# Reading a nanobody interface on an AadA adenylyltransferase domain

The target is an adenylyltransferase AadA C-terminal domain-containing protein from Bacillales, possibly just one domain of it. The binding site is a largely hydrophobic face of its helices, dotted with charged residues and bordered by a loop and a short strand.

Target sequence: MDGAAEEIIDNPPAYLTPTYLTLNLSRVLYFIKKGKISSKREGGEWGVKNLPQKFQQLVNQCLNEYNGETDNSNVDSQNFLAFVEYMIQEIKQNISFS

Starting nanobody: QVQLVQSGGGLVQAGGSLRLSCAASVRIDDSGVIGWYRQAPGKQRELVADIVELVYRVYADSGKGRFTISRDNAKNTVYLQMNRLKPEDTAVYYCHALNLDSPFEGAWGQGTQVTVSS

Here is the predicted structure of the unmutated complex.
């Protein structure tokens, strides 16, 4: 990685991978929308079924990596960034504007 | 409770630059989302940019390519660098911090006016 244009922050903890963030955001939105306290795995399972279709494959990829079923997932950066944008907007909308 | 104190606004001519600052009373860590919103008179408050979990930056289309969000960990401060400013960027800018582990406890800064003259 040659320093993507949007990354000018100190070395982040190694666990802050796309898989970690994808599943964590899914867990948070699941809690906000359904009142379910869940694991990242459970949040991801909800997300595969309930998020917009364009993100369901991303979430499923991250679940497979998280469960040890695949190694070193090749996450599409543009789709991942679109997912983060979508999820943060949804989270904020459901706590600030509902 | 996180307290956010903003600075750096003001009056600037179109094409100019400003840097907004948002100092947090406590460290915003890897469960945090901190960023900027703006609100022009008679309009809804809209997202400008976020830093998500220390790593990922999200930009609204209106400022993409012109605005850069960044962070100084030593000062617990987040910045919005705004370049090539246009009159349509005129608004009150608000810093916002959210903890994903307690998402109903977000905090707003006090707001700072940015005015871009033609």
């Amino acid at each position: 990685m040659d320093g993507a244009a949007e990354e000018i922050i100190d070395n982040p903890p190694a666990y802050l991978t796309p898989t970690y963030l994808t599943l964590n955001l899914s867990r948070v939105l699941y809690f906000i929308k359904k009142g379910k306290i869940s694991s990242k795995r459970e949040g991801g399972e909800w997300g595969v079924k309930n998020l917009p279709q364009k993100f369901q494959q991303l979430v499923n990829q991250c679940l497979n990596e998280y469960n040890g079923e695949t190694d070193n997932s090749n996450v599409d950066s543009q789709n991942f960034l679109a997912f983060v944008e979508y999820m943060i907007q949804e989270i904020k909308q459901n706590i600030s504007f509902s | 409770q996180v307290q956010l104190v903003q600075s750096g606004g003001g009056l600037v001519q179109a094409g100019g630059s400003l840097r907004l600052s948002c100092a947090a009373s406590v460290r915003i860590d890897d469960s945090g989302v901190i960023g900027w919103y703006r609100q022009a008179p008679g309009k809804q408050r809209e997202l400008v940019a976020d830093i998500v979990e220390l790593v990922y930056r999200v930009y609204a289309d209106s400022g993409k390519g012109r605005f850069t969000i960044s962070r100084d960990n030593a000062k617990n401060t987040v910045y919005l660098q705004m370049n090539r400013l246009k009159p349509e960027d005129t608004a009150v800018y608000y810093c916002h911090a959210l903890n994903l582990d307690s998402p109903f406890e977000g905090a707003w800064g006090q707001g700072t006016q940015v005015t871009v003259s033609s």

All structures and outcomes here are computed predictions of the interface, not measurements. Residues are numbered sequentially along each chain, without an antibody numbering scheme. Every mutation is in the nanobody, and each design builds on the running best, initially the starting sequence.

## Design 1: Val58Ile

Q: Val58, in CDR2, rests against target Glu85. Would Val58Ile be expected to raise or lower binding?

A: Raise it, most likely, and this becomes the running best. Ile58 keeps target Glu85 and also reaches Ala5 and Ile88, while binder Arg57 gains a backbone hydrogen bond to target Glu6. The extra carbon probably fills space between the target's strand and helix.

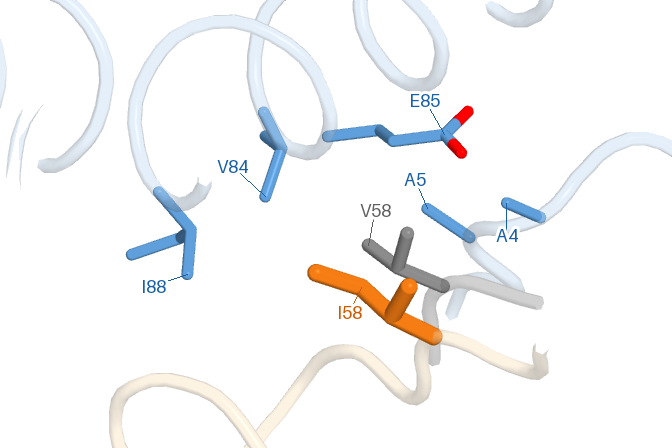
Val58Ile near target Ala5, Glu85 and Ile88, with the old side chain gray, the new one orange and target residues blue. Only one of the repeated predictions is pictured each time, with dashes for its possible hydrogen bonds; the description keeps to bonds found in a majority of the models.

## Design 2: Asp50Trp + Ile51Gln

Q: In CDR2, Asp50 forms a salt bridge with target Lys92, while Ile51 has no consistent target contact. Is Asp50Trp + Ile51Gln a predicted gain, loss or neutral change?

A: A large loss, with no reliable model of the complex. Tryptophan cannot make the salt bridge, a plausible cause, though Gln51 may contribute.

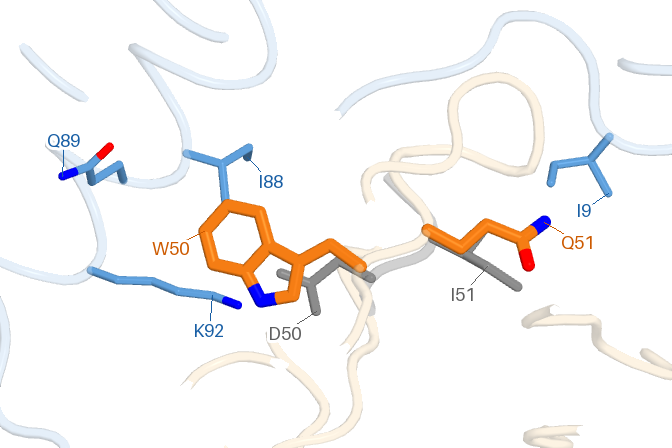
Asp50Trp + Ile51Gln overlaid on the earlier pose, near target Ile88 and Lys92.

## Design 3: Arg57Tyr + Ile58Asn

Q: Arg57 makes the backbone bond to target Glu6, and Ile58 touches target Ala5, Glu85 and Ile88. Briefly: Arg57Tyr + Ile58Asn and predicted binding?

A: Impairs it badly, leaving the binder's placement uncertain. Tyrosine could in principle keep a backbone bond, so suspicion falls on polar asparagine in a hydrophobic spot, but the two effects are not separated.

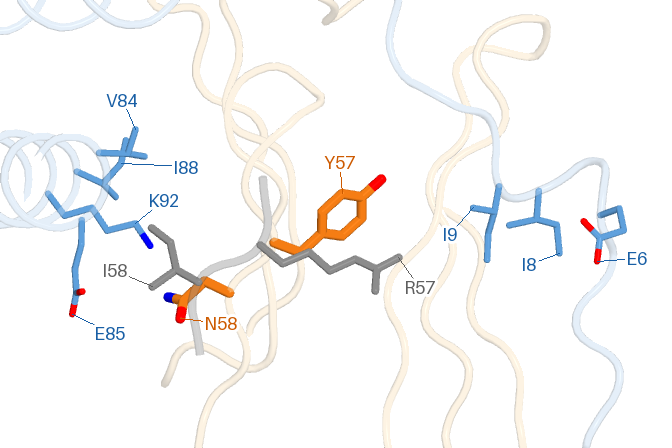
Arg57Tyr + Ile58Asn near target Glu6, Glu85 and Ile88.

## Design 4: Pro103Trp

Q: Pro103, in CDR3, nestles against target Val28, Phe31 and Ile32. Would Pro103Trp be expected to bind better or worse than the running best?

A: Worse. Of those three, Trp103 touches only Phe31, and binder Leu98 loses contact with target Lys92. Compact, rigid proline probably fits this patch more closely and may also hold the loop in shape.

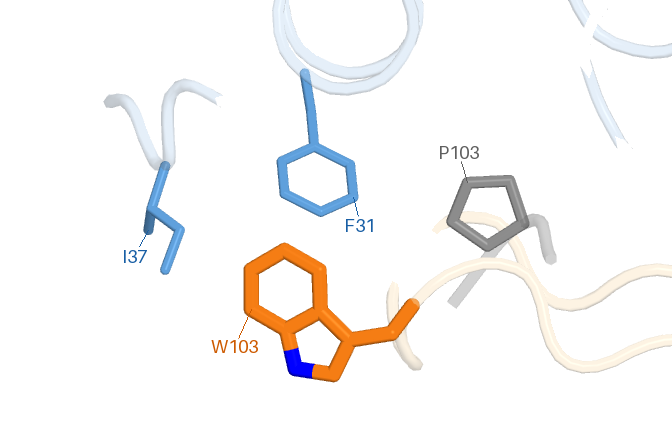
Pro103Trp near target Phe31 and Ile37, with the old binder overlaid on the new pose.

## Design 5: Leu54Pro + Pro103Arg

Q: Leu54, in CDR2, touches target Pro13, and Pro103 covers target Val28, Phe31 and Ile32. What's the predicted verdict on Leu54Pro + Pro103Arg?

A: Unfavorable: weaker binding. The nanobody shifts, Pro54 meets target Leu16, and Arg103 finds no stable partner. Binder Asp30 also loses its hydrogen bond to target Tyr15. Arginine seems ill suited to the hydrophobic patch, although Pro54 may share responsibility.

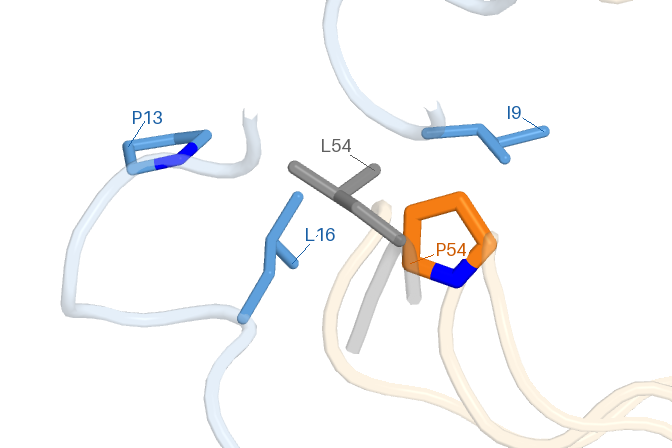
Leu54Pro near target Ile9, Pro13 and Leu16.

## Design 6: Asp50Trp + Leu54Val

Q: Asp50 pairs with target Lys92, and Leu54 lies against target Pro13. Should Asp50Trp + Leu54Val raise or lower predicted binding?

A: Lower it sharply; no convincing pose emerges. Trp50 has now fared badly with two different companions, which points toward the lost salt bridge or the added bulk.

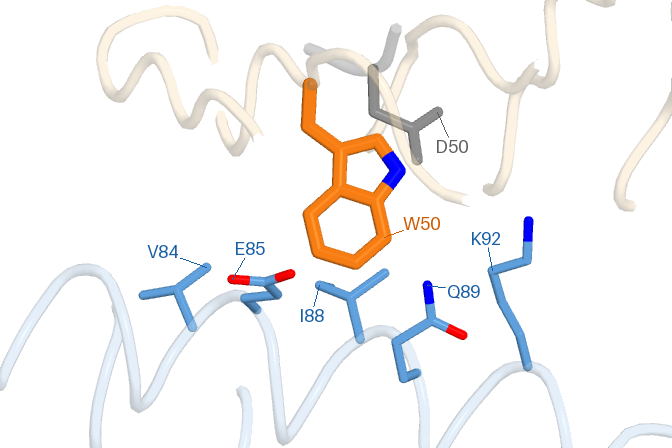
Asp50Trp near target Ile88, Gln89 and Lys92.

## Design 7: Val52Gly + Tyr56Arg

Q: In CDR2, Val52 contacts target Leu21, Val84 and Ile88, and Tyr56 contacts target Glu7, Leu21, Phe80 and Leu81. Is Val52Gly + Tyr56Arg a gain, loss or neutral change in the model?

A: A severe loss, without a dependable bound structure. Glycine removes a side chain from the hydrophobic center, and arginine brings charge to mostly nonpolar neighbors. Either could be enough.

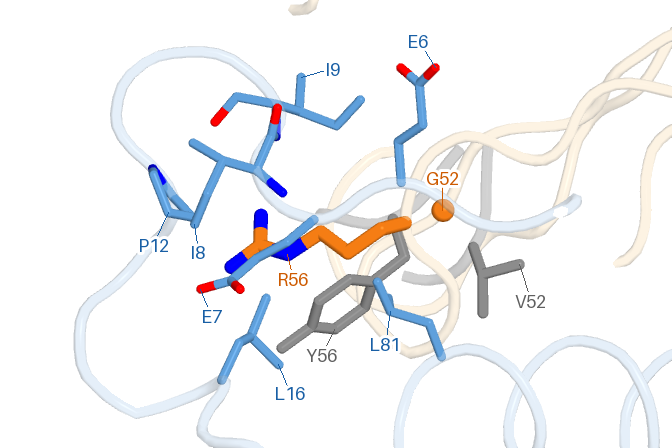
Val52Gly + Tyr56Arg overlaid on the earlier pose, near target Glu7, Leu16 and Leu81.

## Design 8: Tyr56Pro + Leu100Ala

Q: Tyr56 lies among target Glu7, Leu21, Phe80 and Leu81, while Leu100, in CDR3, touches target Leu25 and Val28. In short, what should Tyr56Pro + Leu100Ala do to predicted binding?

A: Impair it greatly, and the complex cannot be modelled with confidence. Both mutations shrink side chains that cover hydrophobic surface, and proline may also distort the backbone. Their shares are unknown.

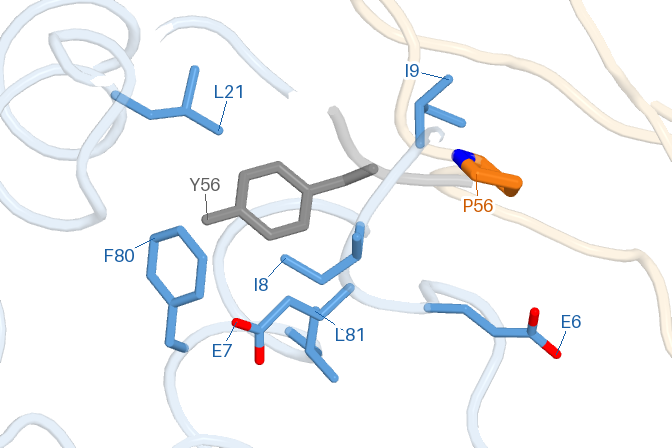
Tyr56Pro overlaid on the earlier pose, near target Leu21, Phe80 and Leu81.

## Design 9: Val33Tyr

Q: Val33, in CDR1, sits against target Ile88. Is Val33Tyr predicted to bind better or worse than the running best?

A: Far worse: this mutation alone leaves no trustworthy pose. The space beside target Ile88 is probably too tight for an aromatic ring.

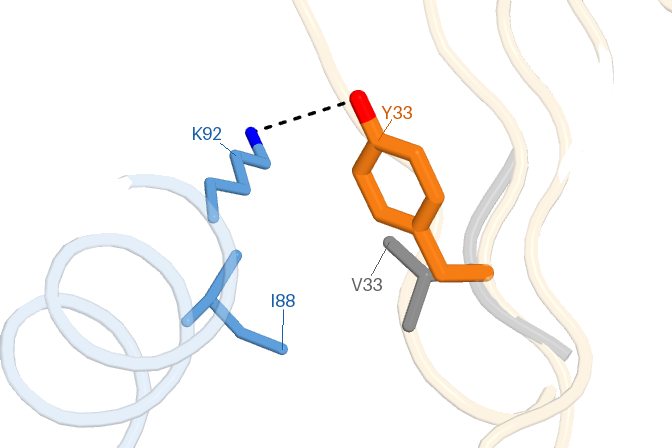
Val33Tyr near target Ile88 and Lys92.

## Design 10: Leu98Phe

Q: Leu98, in CDR3, touches target Lys92. What's the model's binding verdict on Leu98Phe?

A: Favorable: stronger predicted binding, so Phe98 joins Ile58 in the running best. The ring spans target Ile91, Lys92 and Ile95, although binder Pro103 loses touch with target Phe31. There seems to be room here for a broad, flat side chain to cover more of the helix.

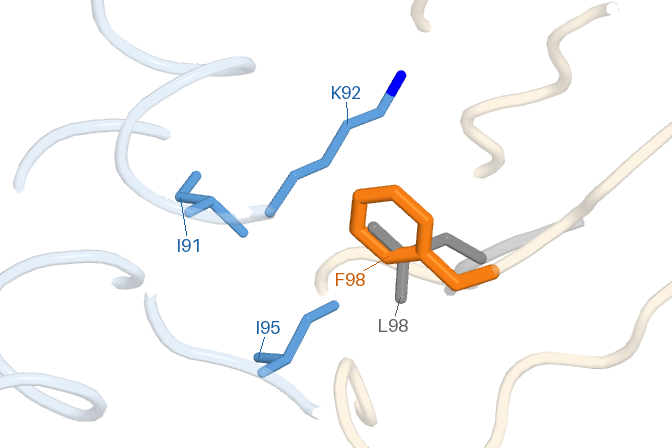
Leu98Phe near target Ile91, Lys92 and Ile95.

## Design 11: Val33Ile + Asp101Trp

Q: Val33 contacts target Ile88, and Asp101, in CDR3, forms a salt bridge with target Arg27. Would Val33Ile + Asp101Trp be expected to raise or lower binding?

A: Lower it, most likely. Ile33 still meets target Ile88, and Trp101 lies on target Asn24, Arg27 and Val28. However, the salt bridge is gone, as is binder Glu53's hydrogen bond to target Asn24. The added packing may not repay those losses, or Ile33 may crowd its site.

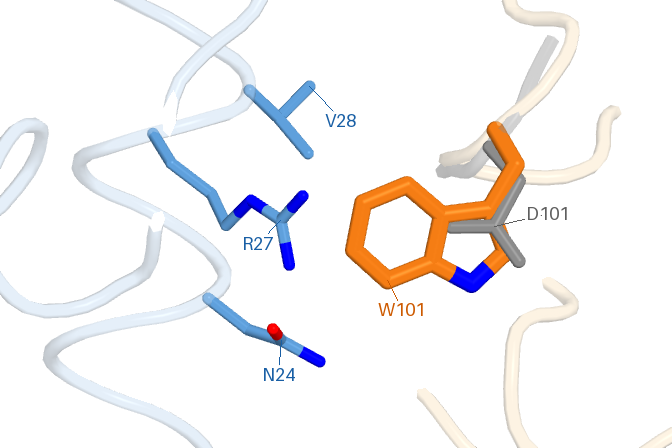
Asp101Trp near target Asn24, Arg27 and Val28.

## Design 12: Glu53Leu + His96Met

Q: Glu53, in CDR2, touches target Leu21 and hydrogen-bonds to target Asn24. His96, in CDR3, touches target Phe97. Is Glu53Leu + His96Met a predicted gain, loss or neutral change?

A: A large loss. Leu53 keeps target Leu21 without the hydrogen bond, and Met96 contacts target Lys92 and Phe97. The binder moves, and its Val52, Ile58 and Phe104 each lose a hydrophobic contact. That displacement may explain the drop, but either mutation could cause it.

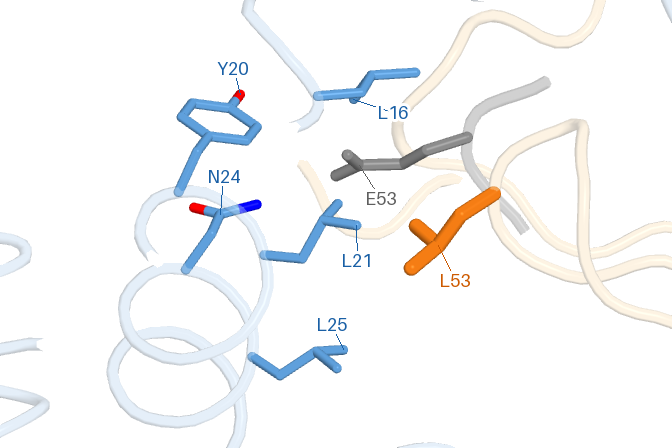
Glu53Leu near target Leu21, Asn24 and Leu25.

## Design 13: Asp50Trp + Val55Leu

Q: Asp50 holds its salt bridge to target Lys92, and Val55, in CDR2, touches target Pro12. Briefly: Asp50Trp + Val55Leu and predicted binding?

A: Impairs it heavily, with no credible docked arrangement. Trp50 is again the common factor, so little can be concluded about Leu55.

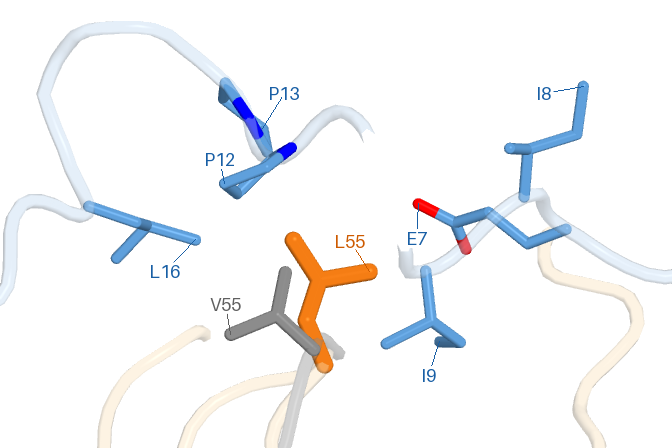
Val55Leu overlaid on the earlier pose, near target Ile9, Pro12 and Leu16.

## Design 14: Arg27Val + Glu53Asn

Q: The binder's own Arg27, in CDR1, has no lasting target contact, while Glu53 meets target Leu21 and Asn24. Should Arg27Val + Glu53Asn bind better or worse than the running best?

A: Better, by prediction, and both are carried forward. Val27 likewise makes no steady contact. Asn53 hydrogen-bonds to the backbone of target Tyr15 and touches Leu16 and Leu21, while binder Asp30 switches its hydrogen bond from target Tyr15 to Tyr20. A short, neutral polar group may suit this loop edge, though Val27 could help indirectly.

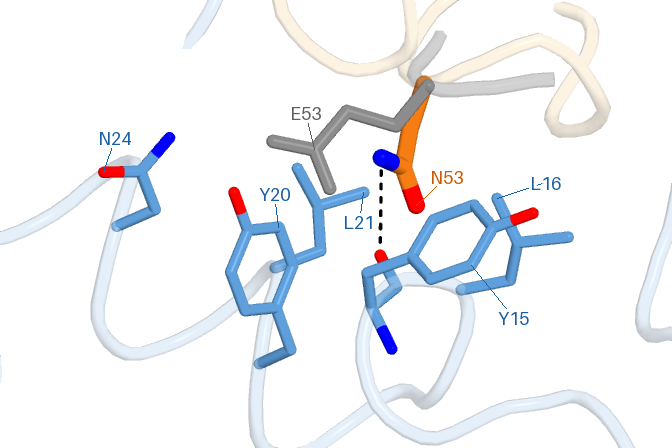
Glu53Asn near target Tyr15, Leu16, Leu21 and Asn24.

## Design 15: Val33His + Ile58Asn

Q: Val33 lies on target Ile88, and Ile58 now contacts target Ala5, Val84 and Glu85. What's the predicted verdict on Val33His + Ile58Asn?

A: Strongly unfavorable, with no well-defined complex. Both a ring at 33 and asparagine at 58 appeared in earlier poor designs, and either could disrupt the hydrophobic packing here.

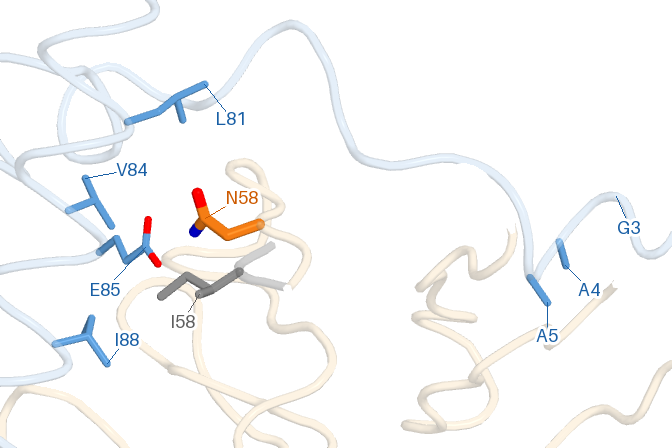
Ile58Asn near target Ala5, Val84 and Glu85.

## Design 16: Leu100Lys

Q: Leu100 rests on target Leu25 and Val28. Would Leu100Lys be expected to raise or lower binding?

A: Lower it, by a wide margin. Lys100 retains only target Leu25, and the binder loses hydrogen bonds from Asp30 to target Tyr20 and from Tyr59 to target Gly3. Placing a charge in this hydrophobic groove is probably costly.

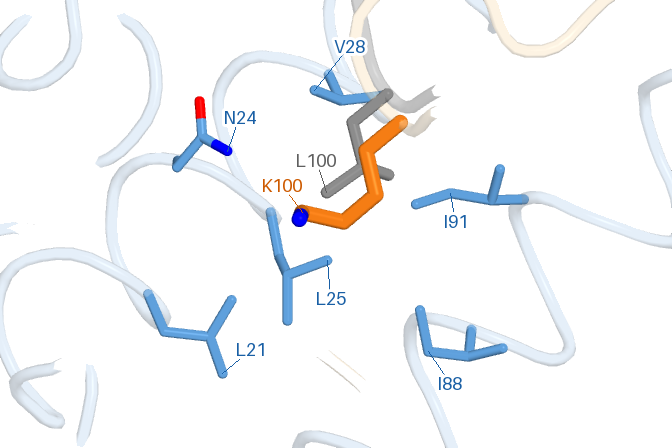
Leu100Lys near target Leu25, Val28 and Ile91.

## Design 17: Asp30Tyr + Val55Ile

Q: Asp30, in CDR1, touches target Tyr15 and hydrogen-bonds to target Tyr20. Val55 now contacts target Ile9. Is Asp30Tyr + Val55Ile a predicted gain, loss or neutral change?

A: A gain, and both enter the running best. Tyr30 packs against both target tyrosines, whereas Ile55 only grazes target Ala5, Glu6 and Leu16. Binder Lys64 reaches target Asp2, and binder Asp61 no longer sits near that like charge. Aromatic packing and reduced repulsion are plausible reasons, but neither mutation is tested alone.

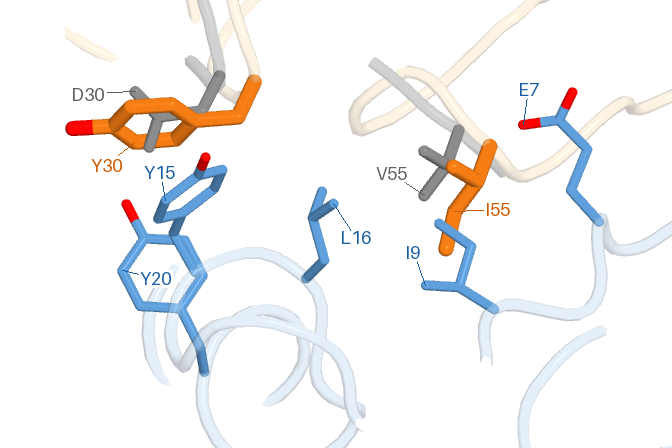
Asp30Tyr + Val55Ile near target Ile9, Tyr15, Leu16 and Tyr20.

## Design 18: Leu100Asn

Q: Leu100 still covers target Leu25 and Val28. In brief, what is Leu100Asn expected to do to binding?

A: Impair it substantially. Asn100 makes only glancing contact with target Leu21, Asn24, Leu25 and Val28, and binder Lys64 loses target Asp2. Since neutral asparagine and charged lysine both fare poorly, the groove appears to need a hydrophobic side chain.

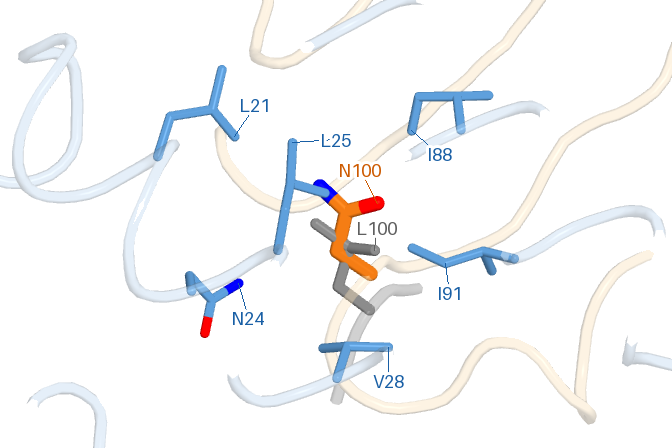
Leu100Asn near target Leu21, Asn24, Leu25 and Val28.

## What this target wants from a binder

The best design overall is Design 17, carrying Arg27Val + Asp30Tyr + Glu53Asn + Val55Ile + Ile58 in place of Val58, together with Leu98Phe. It is predicted to bind far better than the start, with a confidently modelled interface.

Final nanobody: QVQLVQSGGGLVQAGGSLRLSCAASVVIDYSGVIGWYRQAPGKQRELVADIVNLIYRIYADSGKGRFTISRDNAKNTVYLQMNRLKPEDTAVYYCHAFNLDSPFEGAWGQGTQVTVSS

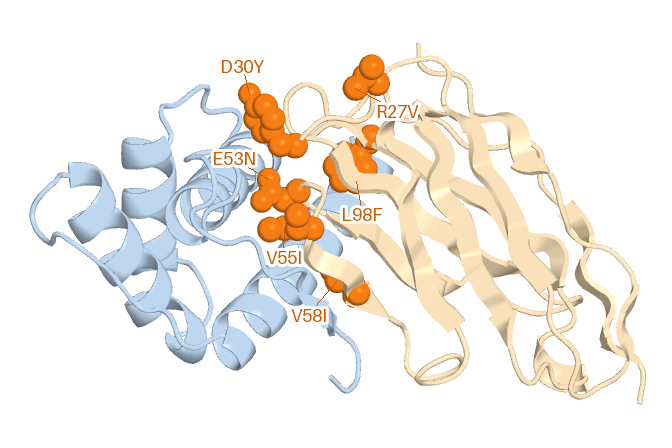
The final complex, with the target pale blue, the binder pale orange and side chains that differ from the start as orange spheres.

The predictions favor hydrophobic side chains sized to each part of the helical face. Small Val33 and Val52 sit on target Ile88, Tyr56 covers target Leu21, Phe80 and Leu81, and Ile58 meets target Val84 and Glu85. In CDR3, Phe98 covers target Ile91 and Lys92, Leu100 lies on target Leu25 and Val28, and Pro103 and Phe104 meet target Ile32. Single mutations support the choices at 33, 58, 98, 100 and 103.

Around this core, the models favor keeping acidic Asp50 opposite target Lys92, which also hydrogen-bonds to framework Tyr37, and Asp101 opposite target Arg27. At the loop edge they favor aromatic Tyr30 against target Tyr15 and Tyr20, and polar Asn53 bonded to the target backbone. The evidence for positions 30, 50, 53 and 101 comes only from paired mutations.

The predictions argue against a ring at 33, a polar or charged residue at 100, and a bulky replacement for Pro103. Less directly, they also argue against asparagine at 58, stripping the packing at 52 and 56, and trading either salt bridge for tryptophan.